# Mutating a nanobody against a Bacillus kinase

The target was 4-diphosphocytidyl-2C-methyl-D-erythritol kinase from the Bacillus cereus group.

Target sequence: MVKGTYANETGRALEKRVANLLDSYGFKTISEREYNKNPEKHGSEVLLTNVKYLNIYGQPGKSEFMLCSRKYNMQLRIECKWQQSSGSVDEKYPYLLLNCVEAMPEKEVIIIVDGGGARKGAVAWLKNNAKTVKNKNIRVINFEKFKDWTRYAFREDNVEKII

Starting nanobody, numbered sequentially along the chain: DVQLVESGGGSVQAGGSLRLSCAASGKTSSIRFVGWFRQAPGKEREGVAAGLVKQRIFYYADSVKGRFTVSLDNAENTVYLQMNSLKPEDTALYYCAARVSFDPNRPGLAGADYWGQGTQVTVSS

Co-folded model of the target and the binder:
Amino acid sequence: MVKGTYANETGRALEKRVANLLDSYGFKTISEREYNKNPEKHGSEVLLTNVKYLNIYGQPGKSEFMLCSRKYNMQLRIECKWQQSSGSVDEKYPYLLLNCVEAMPEKEVIIIVDGGGARKGAVAWLKNNAKTVKNKNIRVINFEKFKDWTRYAFREDNVEKII
Amino acid sequence: DVQLVESGGGSVQAGGSLRLSCAASGKTSSIRFVGWFRQAPGKEREGVAAGLVKQRIFYYADSVKGRFTVSLDNAENTVYLQMNSLKPEDTALYYCAARVSFDPNRPGLAGADYWGQGTQVTVSS
């Protein structure tokens, strides 16, 4: 198995775990393409997949997810980065960060980094630089920390009042 | 207002080097995001390098990675593009662009607030 092919298949396993977790909170998974055909049909609590944006050069880019919730007043872009060994994925962290800051329209972004293979300094670099961004809330966490975050984010006392 | 002026273009043999400058004037402390684009005759404009000024984080197009380097001179309000190991396919009109504020309806450098006039780079074989 070539390294790129293996990483892509393992990254889809991470994506499935994220989608299953969010489904357990009531966020039904649907592709952005299908959602856009009839948005009203799918309700206000959805997890969109294959979510487009224009990158820092004005070319097509995609994120794995966007969580849309009226209940929690949330539009959250989610990037999933799986890496079992050091290599090309963490070499793209500057590109990822620049896109989060200057390309993606959402003010809330979670970058899930997992697999254990990213260089120690690369993940720290990404975390430290994400913190310096003032106009957006960019979190860099692994999947276990993401689970912790969901338990606090989706508490009943965080529900937006609907009038 | 911000004004951007490119310089440093010219003709060079393949394998040579050039250093482009983008001098910024006006309310330069408001610039957050800068980048370099190029457009060859008959081709679409393409991004070359871009980054955050304050954080000094830059990313490069794959076609130039390892050959081109962006640097900043805050005292001169100037962004540089060091271009090494030049190839004939690097021949293009090179532009710098800058962004002052983020607008979610105009993401990335496609929504840049200011553009330079461009400087020509020609690389002969």

Nothing was assayed, so every structure and every effect on binding is a model's prediction.

## 1. F33Y/R99K

In the starting design, the first parent, CDR1 residue F33 lay against target I56 and E102. R99 in CDR3 formed a salt bridge with that glutamate and a hydrogen bond to its backbone. Introducing F33Y/R99K greatly decreased the predicted affinity, and the variant could not be placed reliably on the target. Tyrosine adds a hydroxyl that needs room, and lysine keeps the charge but offers fewer hydrogen-bond donors than arginine. Either could have been responsible.

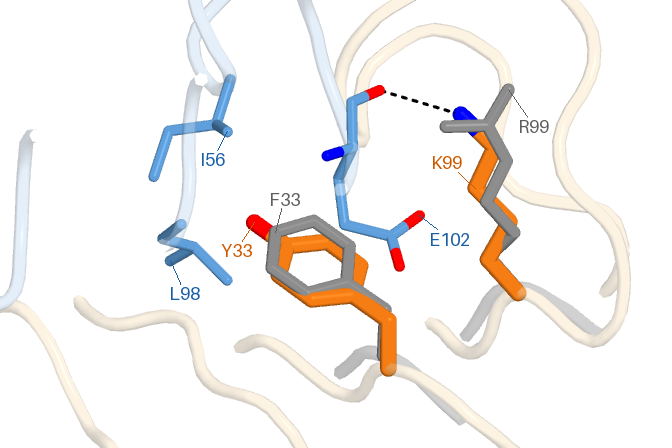
F33Y/R99K near target I56, L98 and E102, with old side chains gray, new ones orange and target residues blue. Dashes in these pictures mark polar contacts in a single prediction; some don't hold up in repeat predictions, and the text doesn't count them.

## 2. F33V/P107S

This variant paired a smaller residue at binder position 33, beside target I56 and E102, with replacement of CDR3 residue P107, which rested on target A103. Modeled together, the mutations appeared to impair binding severely and left the pose uncertain. Valine may have left a gap and serine may have loosened the loop, but their effects were not separated.

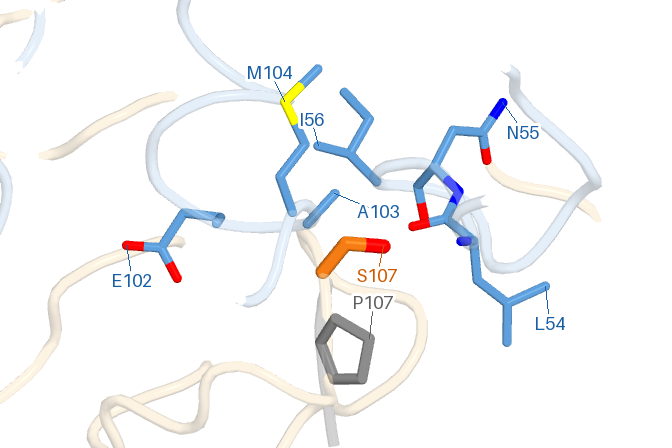
P107S overlaid on the parent's pose, near target L54, N55 and A103.

## 3. L52P/Y59R

In CDR2, L52 contacted L98, V101 and E102 on a target helix. Binder Y59 lay against target Y95, hydrogen-bonded to target K92 and made a backbone hydrogen bond with target Y57. After L52P/Y59R, the predicted affinity was much lower, and no dependable complex emerged. Proline removes a backbone donor, while arginine would bring positive charge near the target's lysine, so both were plausible causes.

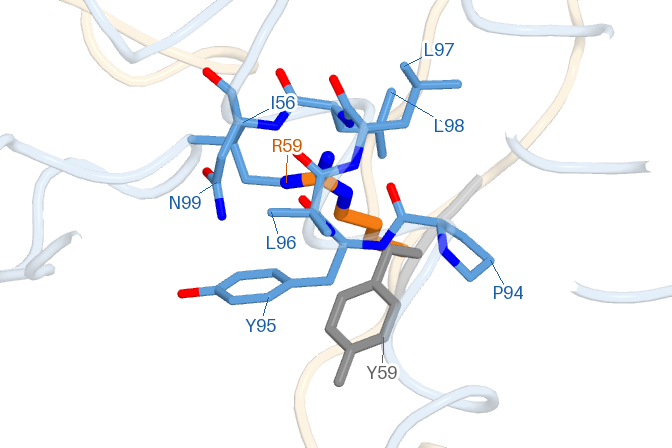
Y59R overlaid on the parent's pose, near target I56, P94 and Y95.

## 4. F102Q

The ring of F102, in CDR3, touched target E102, P105 and K136. Predicted binding under F102Q was severely impaired, with no well-defined pose. This single mutation suggested that the site needed a broad nonpolar face, which can cover a proline ring and the methylene groups of charged side chains better than glutamine can.

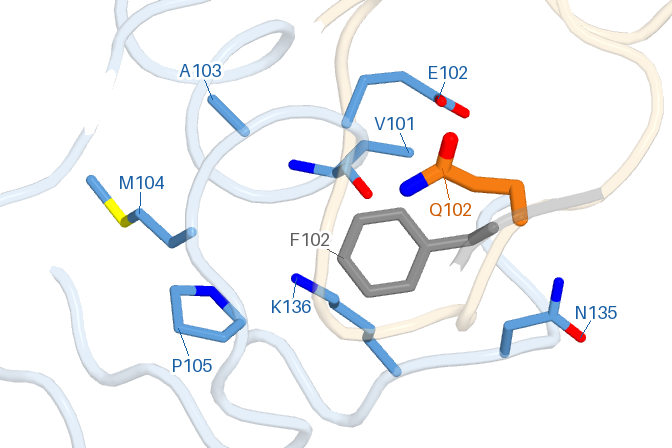
F102Q overlaid on the parent's pose, near target E102, P105 and K136.

## 5. P107Y

Binder P107, next to target A103, was now replaced on its own. Introducing P107Y sharply decreased the computed affinity, and the binder's position became uncertain. Tyrosine is much larger than proline and does not restrain the backbone, so crowding or a change in the shape of CDR3 may have been the cause.

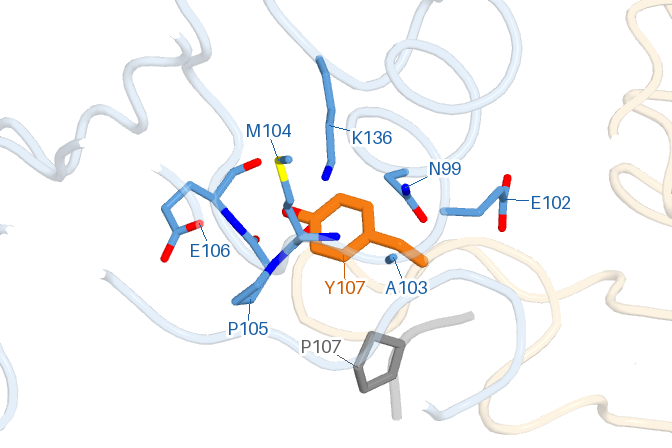
P107Y overlaid on the parent's pose, near target E102, A103 and P105.

## 6. L109S

CDR3 residue L109 made a main-chain hydrogen bond with the backbone of target I56. When L109S was modeled, it appeared to impair binding greatly, and no trustworthy pose was found. Serine can form the same bond in principle, so the leucine side chain probably helped hold this stretch of backbone in position.

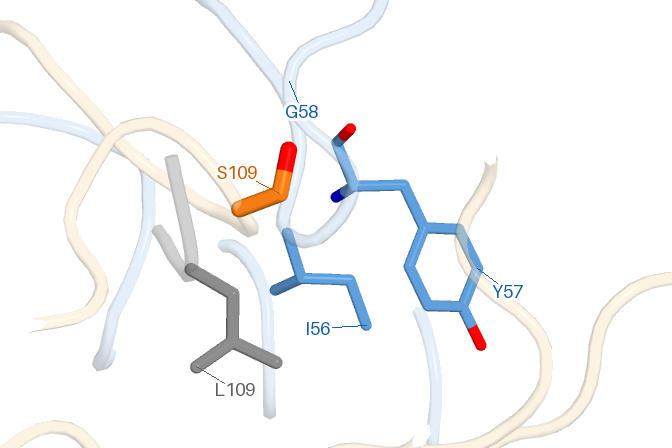
L109S overlaid on the parent's pose, near target I56, Y57 and G58.

## 7. G108R

The neighboring binder residue, G108, was joined to target E102 by a hydrogen bond between their backbones. After G108R, the predicted affinity was far lower and the docking unresolved. A nearby glutamate might seem to invite arginine, but such a close backbone approach probably left little room for a side chain. Glycine may also have permitted a turn that other residues resist.

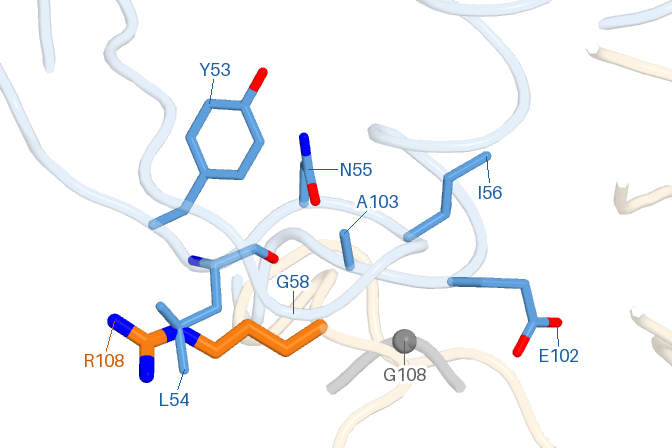
G108R overlaid on the parent's pose, near target I56, E102 and A103.

## 8. I57V/Y59I

In CDR2, I57 contacted target P94, L98, W125 and N129, while Y59 engaged target Y57, K92 and Y95. Predicted binding under I57V/Y59I was improved, and this variant became the parent.

Binder V57 kept the isoleucine's contacts except N129. Binder I59 gave up the tyrosine's hydrogen bonds but nestled among target I56, Y57, P94, Y95 and L98. Elsewhere, binder F33, L52 and Q55 gained contact with target L98, L97 and N129, respectively. Target K92 lost both its salt bridge with framework D62 and its like-charge proximity to framework K65. The smaller side chains may have let CDR2 settle onto the nonpolar helix face, although neither mutation could be credited alone.

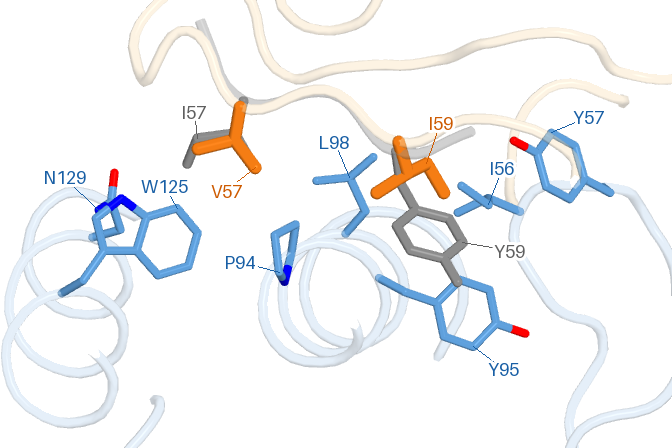
I57V/Y59I near target I56, Y57, P94, Y95, L98 and W125.

## 9. I59V/L109R

In the new parent, I59 spanned target I56, Y57, P94, Y95 and L98. Binder L109 bonded to the backbone of target I56 and also leaned on target Y57. Introducing I59V/L109R decreased the predicted affinity.

The shorter V59 no longer reached target I56 or Y57, and R109 made no lasting contact. Binder F33 lost target L98, and binder F102 lost target E102 and P105, although binder R32 gained packing against E102. Both mutations withdrew contact from the target's I56–Y57 loop, which probably contributed to the decline.

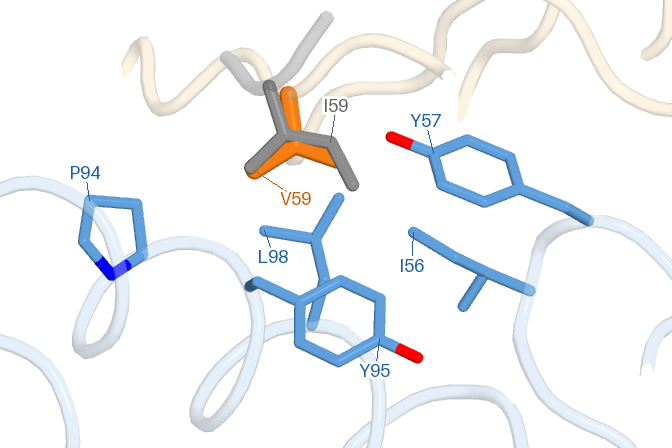
I59V near target I56, Y57, P94, Y95 and L98.

## 10. F102P/P107G

In the parent's CDR3, F102 covered target E102, A103 and P105, and P107 met target A103. The modeled pair F102P/P107G appeared to impair binding severely. Binder P102 had no persistent partner, and G107 only grazed target L54, N55 and A103. The backbone bond from binder G108 to target E102 disappeared, as did the contact of binder Q55 with target N129. Removing the aromatic ring while relocating a proline probably both stripped and reshaped the loop.

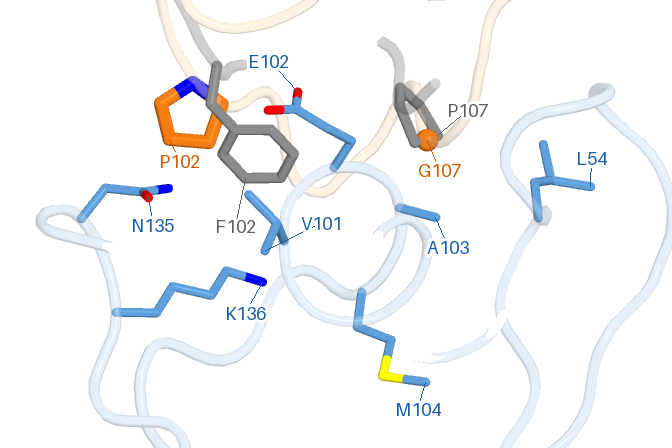
F102P/P107G near target L54, E102, A103 and K136.

## 11. F102G/P104S

Binder F102, over target E102, A103 and P105, was next changed together with CDR3 residue P104, which also touched target P105. After F102G/P104S, the computed affinity was lower. Neither new residue stayed in contact with the target, and binder F33 lost target L98. The result was consistent with a need for nonpolar cover over target P105, though it did not isolate the role of binder P104.

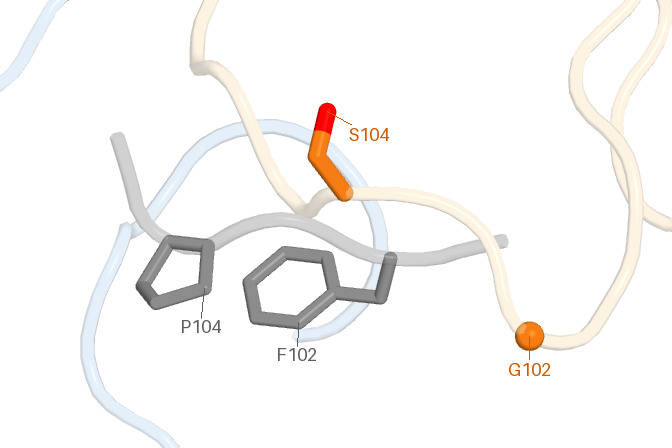
F102G/P104S, with the parent overlaid on the variant's pose and no target residue close enough to draw.

## 12. N105D

CDR3 residue N105 had no consistent contact with the target. Predicted binding under N105D was essentially preserved, and the parent was retained. The aspartate also stayed clear of the target, although binder L109 lost its packing against target Y57. The added charge was probably tolerated because it lay outside the contact surface.

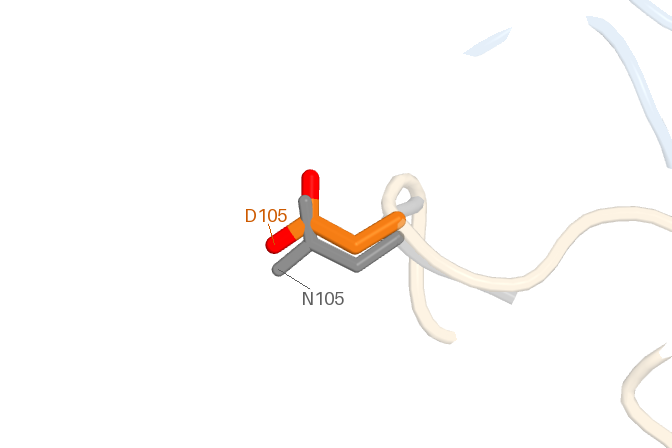
N105D, with no target residue close enough to draw.

## 13. L52F

In the parent's CDR2, L52 sat against target L97, L98, V101 and E102. Introducing L52F greatly decreased the predicted affinity and left no reliable binding arrangement. Both side chains are hydrophobic, so shape was the likelier problem: a rigid, larger ring may not have fitted where leucine met the helix.

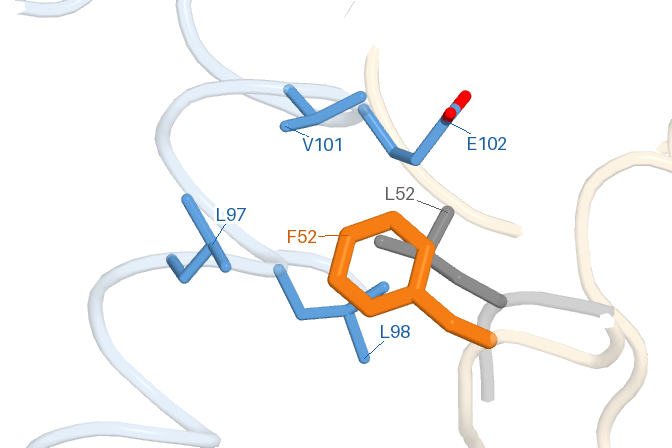
L52F near target L97, L98, V101 and E102.

## 14. L109D

Binder L109, with its backbone bond to target I56 and its packing on target Y57, was changed to an acidic residue. In the model, L109D appeared to impair binding. Aspartate made no stable contact, and the adjacent binder G108 lost its backbone bond to target E102. Together with the serine variant, this suggested that a nonpolar side chain here supported the backbone pairing of both binder residues.

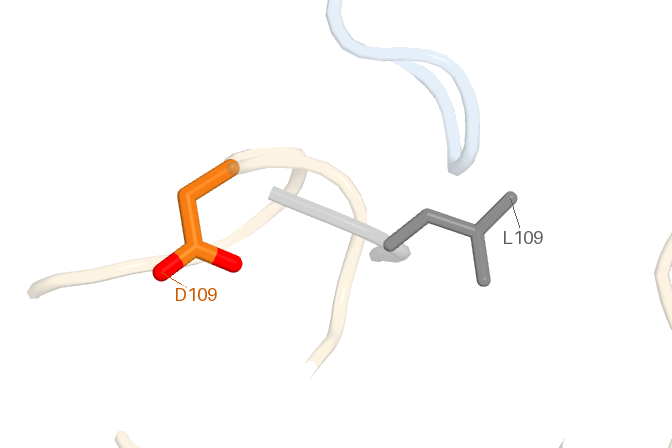
L109D, with the parent overlaid on the variant's pose and no target residue close enough to draw.

## 15. R32K

In the parent, CDR1 residue R32 formed a salt bridge with target E102. After R32K, the predicted affinity was higher, and this variant became the parent. Lysine made no sustained target contact, while binder F33 lost target L98 and binder L52 lost target E102. These losses did not explain the gain, but the salt bridge from position 32 was evidently dispensable.

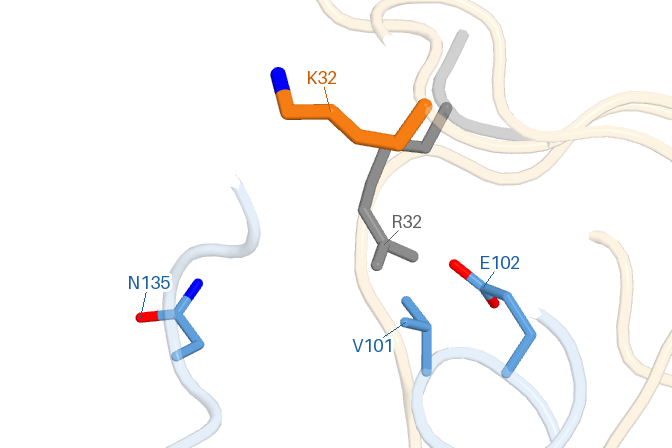
R32K near target V101, E102 and N135.

## 16. G51P/R99D

CDR2 residue G51 only brushed target L98, whereas binder R99 held target E102 through a salt bridge and a hydrogen bond to its backbone. Predicted binding under G51P/R99D was severely impaired, and the complex was poorly defined. Aspartate would set a negative charge against the glutamate, but proline could also have distorted the start of CDR2, so the charge reversal could not be blamed alone.

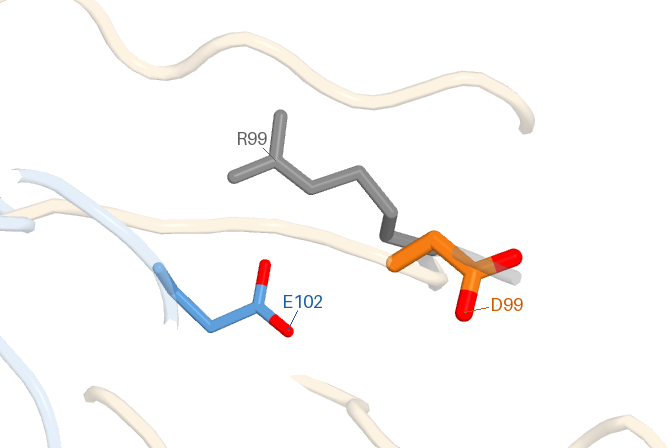
R99D overlaid on the parent's pose, near target E102.

## 17. I59H

Binder I59 contacted target I56, Y57, P94, Y95 and L98, and in this parent it also made a backbone hydrogen bond with Y57. Introducing I59H increased the predicted affinity, making this variant the parent.

Histidine kept the backbone bond, added another hydrogen bond to target Y57, and packed against target Y57 and Y95. Its contacts with target I56, P94 and L98 were gone, and binder V57 also lost L98. A compact ring able to hydrogen-bond apparently suited the two tyrosines better than broader aliphatic contact did.

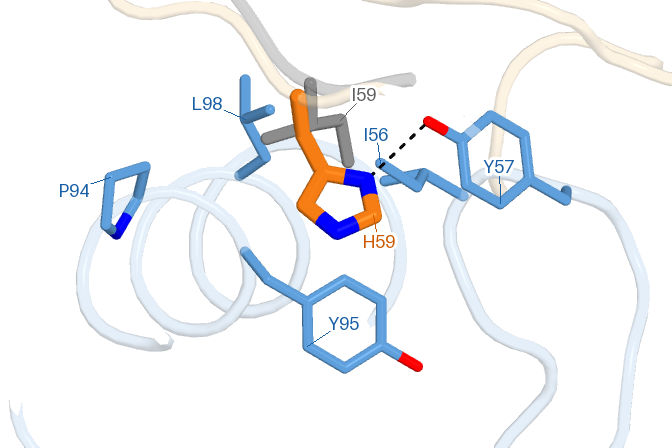
I59H near target I56, Y57, P94, Y95 and L98.

## 18. H59Y

Binder H59, hydrogen-bonded to target Y57 and packed against target Y57 and Y95, was returned to the starting tyrosine. The modeled reversion appeared to impair binding greatly, and no credible pose was obtained. The larger ring may have fitted poorly in this setting. Yet tyrosine had been accommodated in the starting design, so size alone was no explanation, and its effect may have depended on the accompanying binder residues V57 and K32.

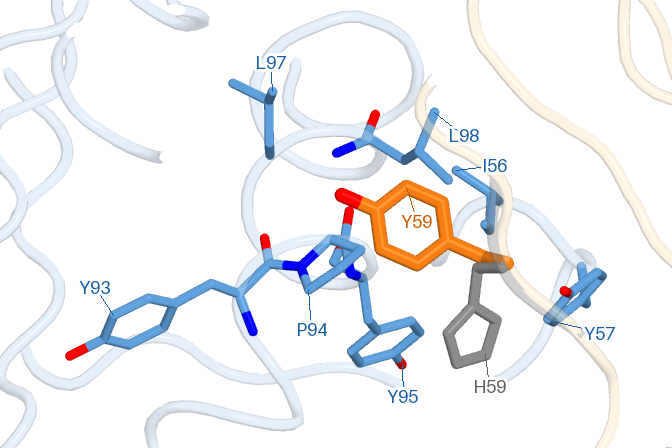
H59Y overlaid on the parent's pose, near target I56, Y57, P94 and Y95.

## The resulting design

The best design was variant 17, which carried R32K/I57V/Y59H relative to the start. It was predicted to bind far better than the starting nanobody, and its interface was modeled with confidence.

Final sequence: DVQLVESGGGSVQAGGSLRLSCAASGKTSSIKFVGWFRQAPGKEREGVAAGLVKQRVFHYADSVKGRFTVSLDNAENTVYLQMNSLKPEDTALYYCAARVSFDPNRPGLAGADYWGQGTQVTVSS

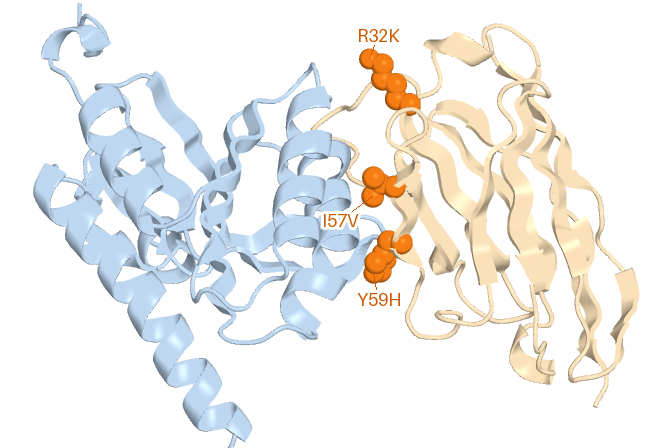
The final complex, with the target pale blue, the binder pale orange and side chains that differ from the start shown as orange spheres.

## What the target wants from a binder

The predictions favored closely fitting nonpolar residues along the target helix spanning P94 to A103. Leucine suited binder position 52, against target L97, L98 and V101, whereas phenylalanine did not. Valine at binder position 57, against target P94, L97 and W125, was favored as part of a pair. At position 59, histidine did best, packing on target Y95 and hydrogen-bonding to target Y57.

In CDR3, the predictions favored phenylalanine at 102 over target P105, proline at 107 beside target A103, and glycine and leucine at 108 and 109 for backbone bonds to target E102 and I56. Binder F33 and R99 around target E102, and binder P104 against target P105, also appeared worth keeping, although none was mutated alone. Lysine was preferred to arginine at binder position 32, and position 105 tolerated aspartate.

The changes to avoid, according to these predictions, were added bulk at binder positions 52, 107 and 108, polar or charged replacements at 109, loss of the aromatic ring at 102, and tyrosine at 59 alongside V57 and K32.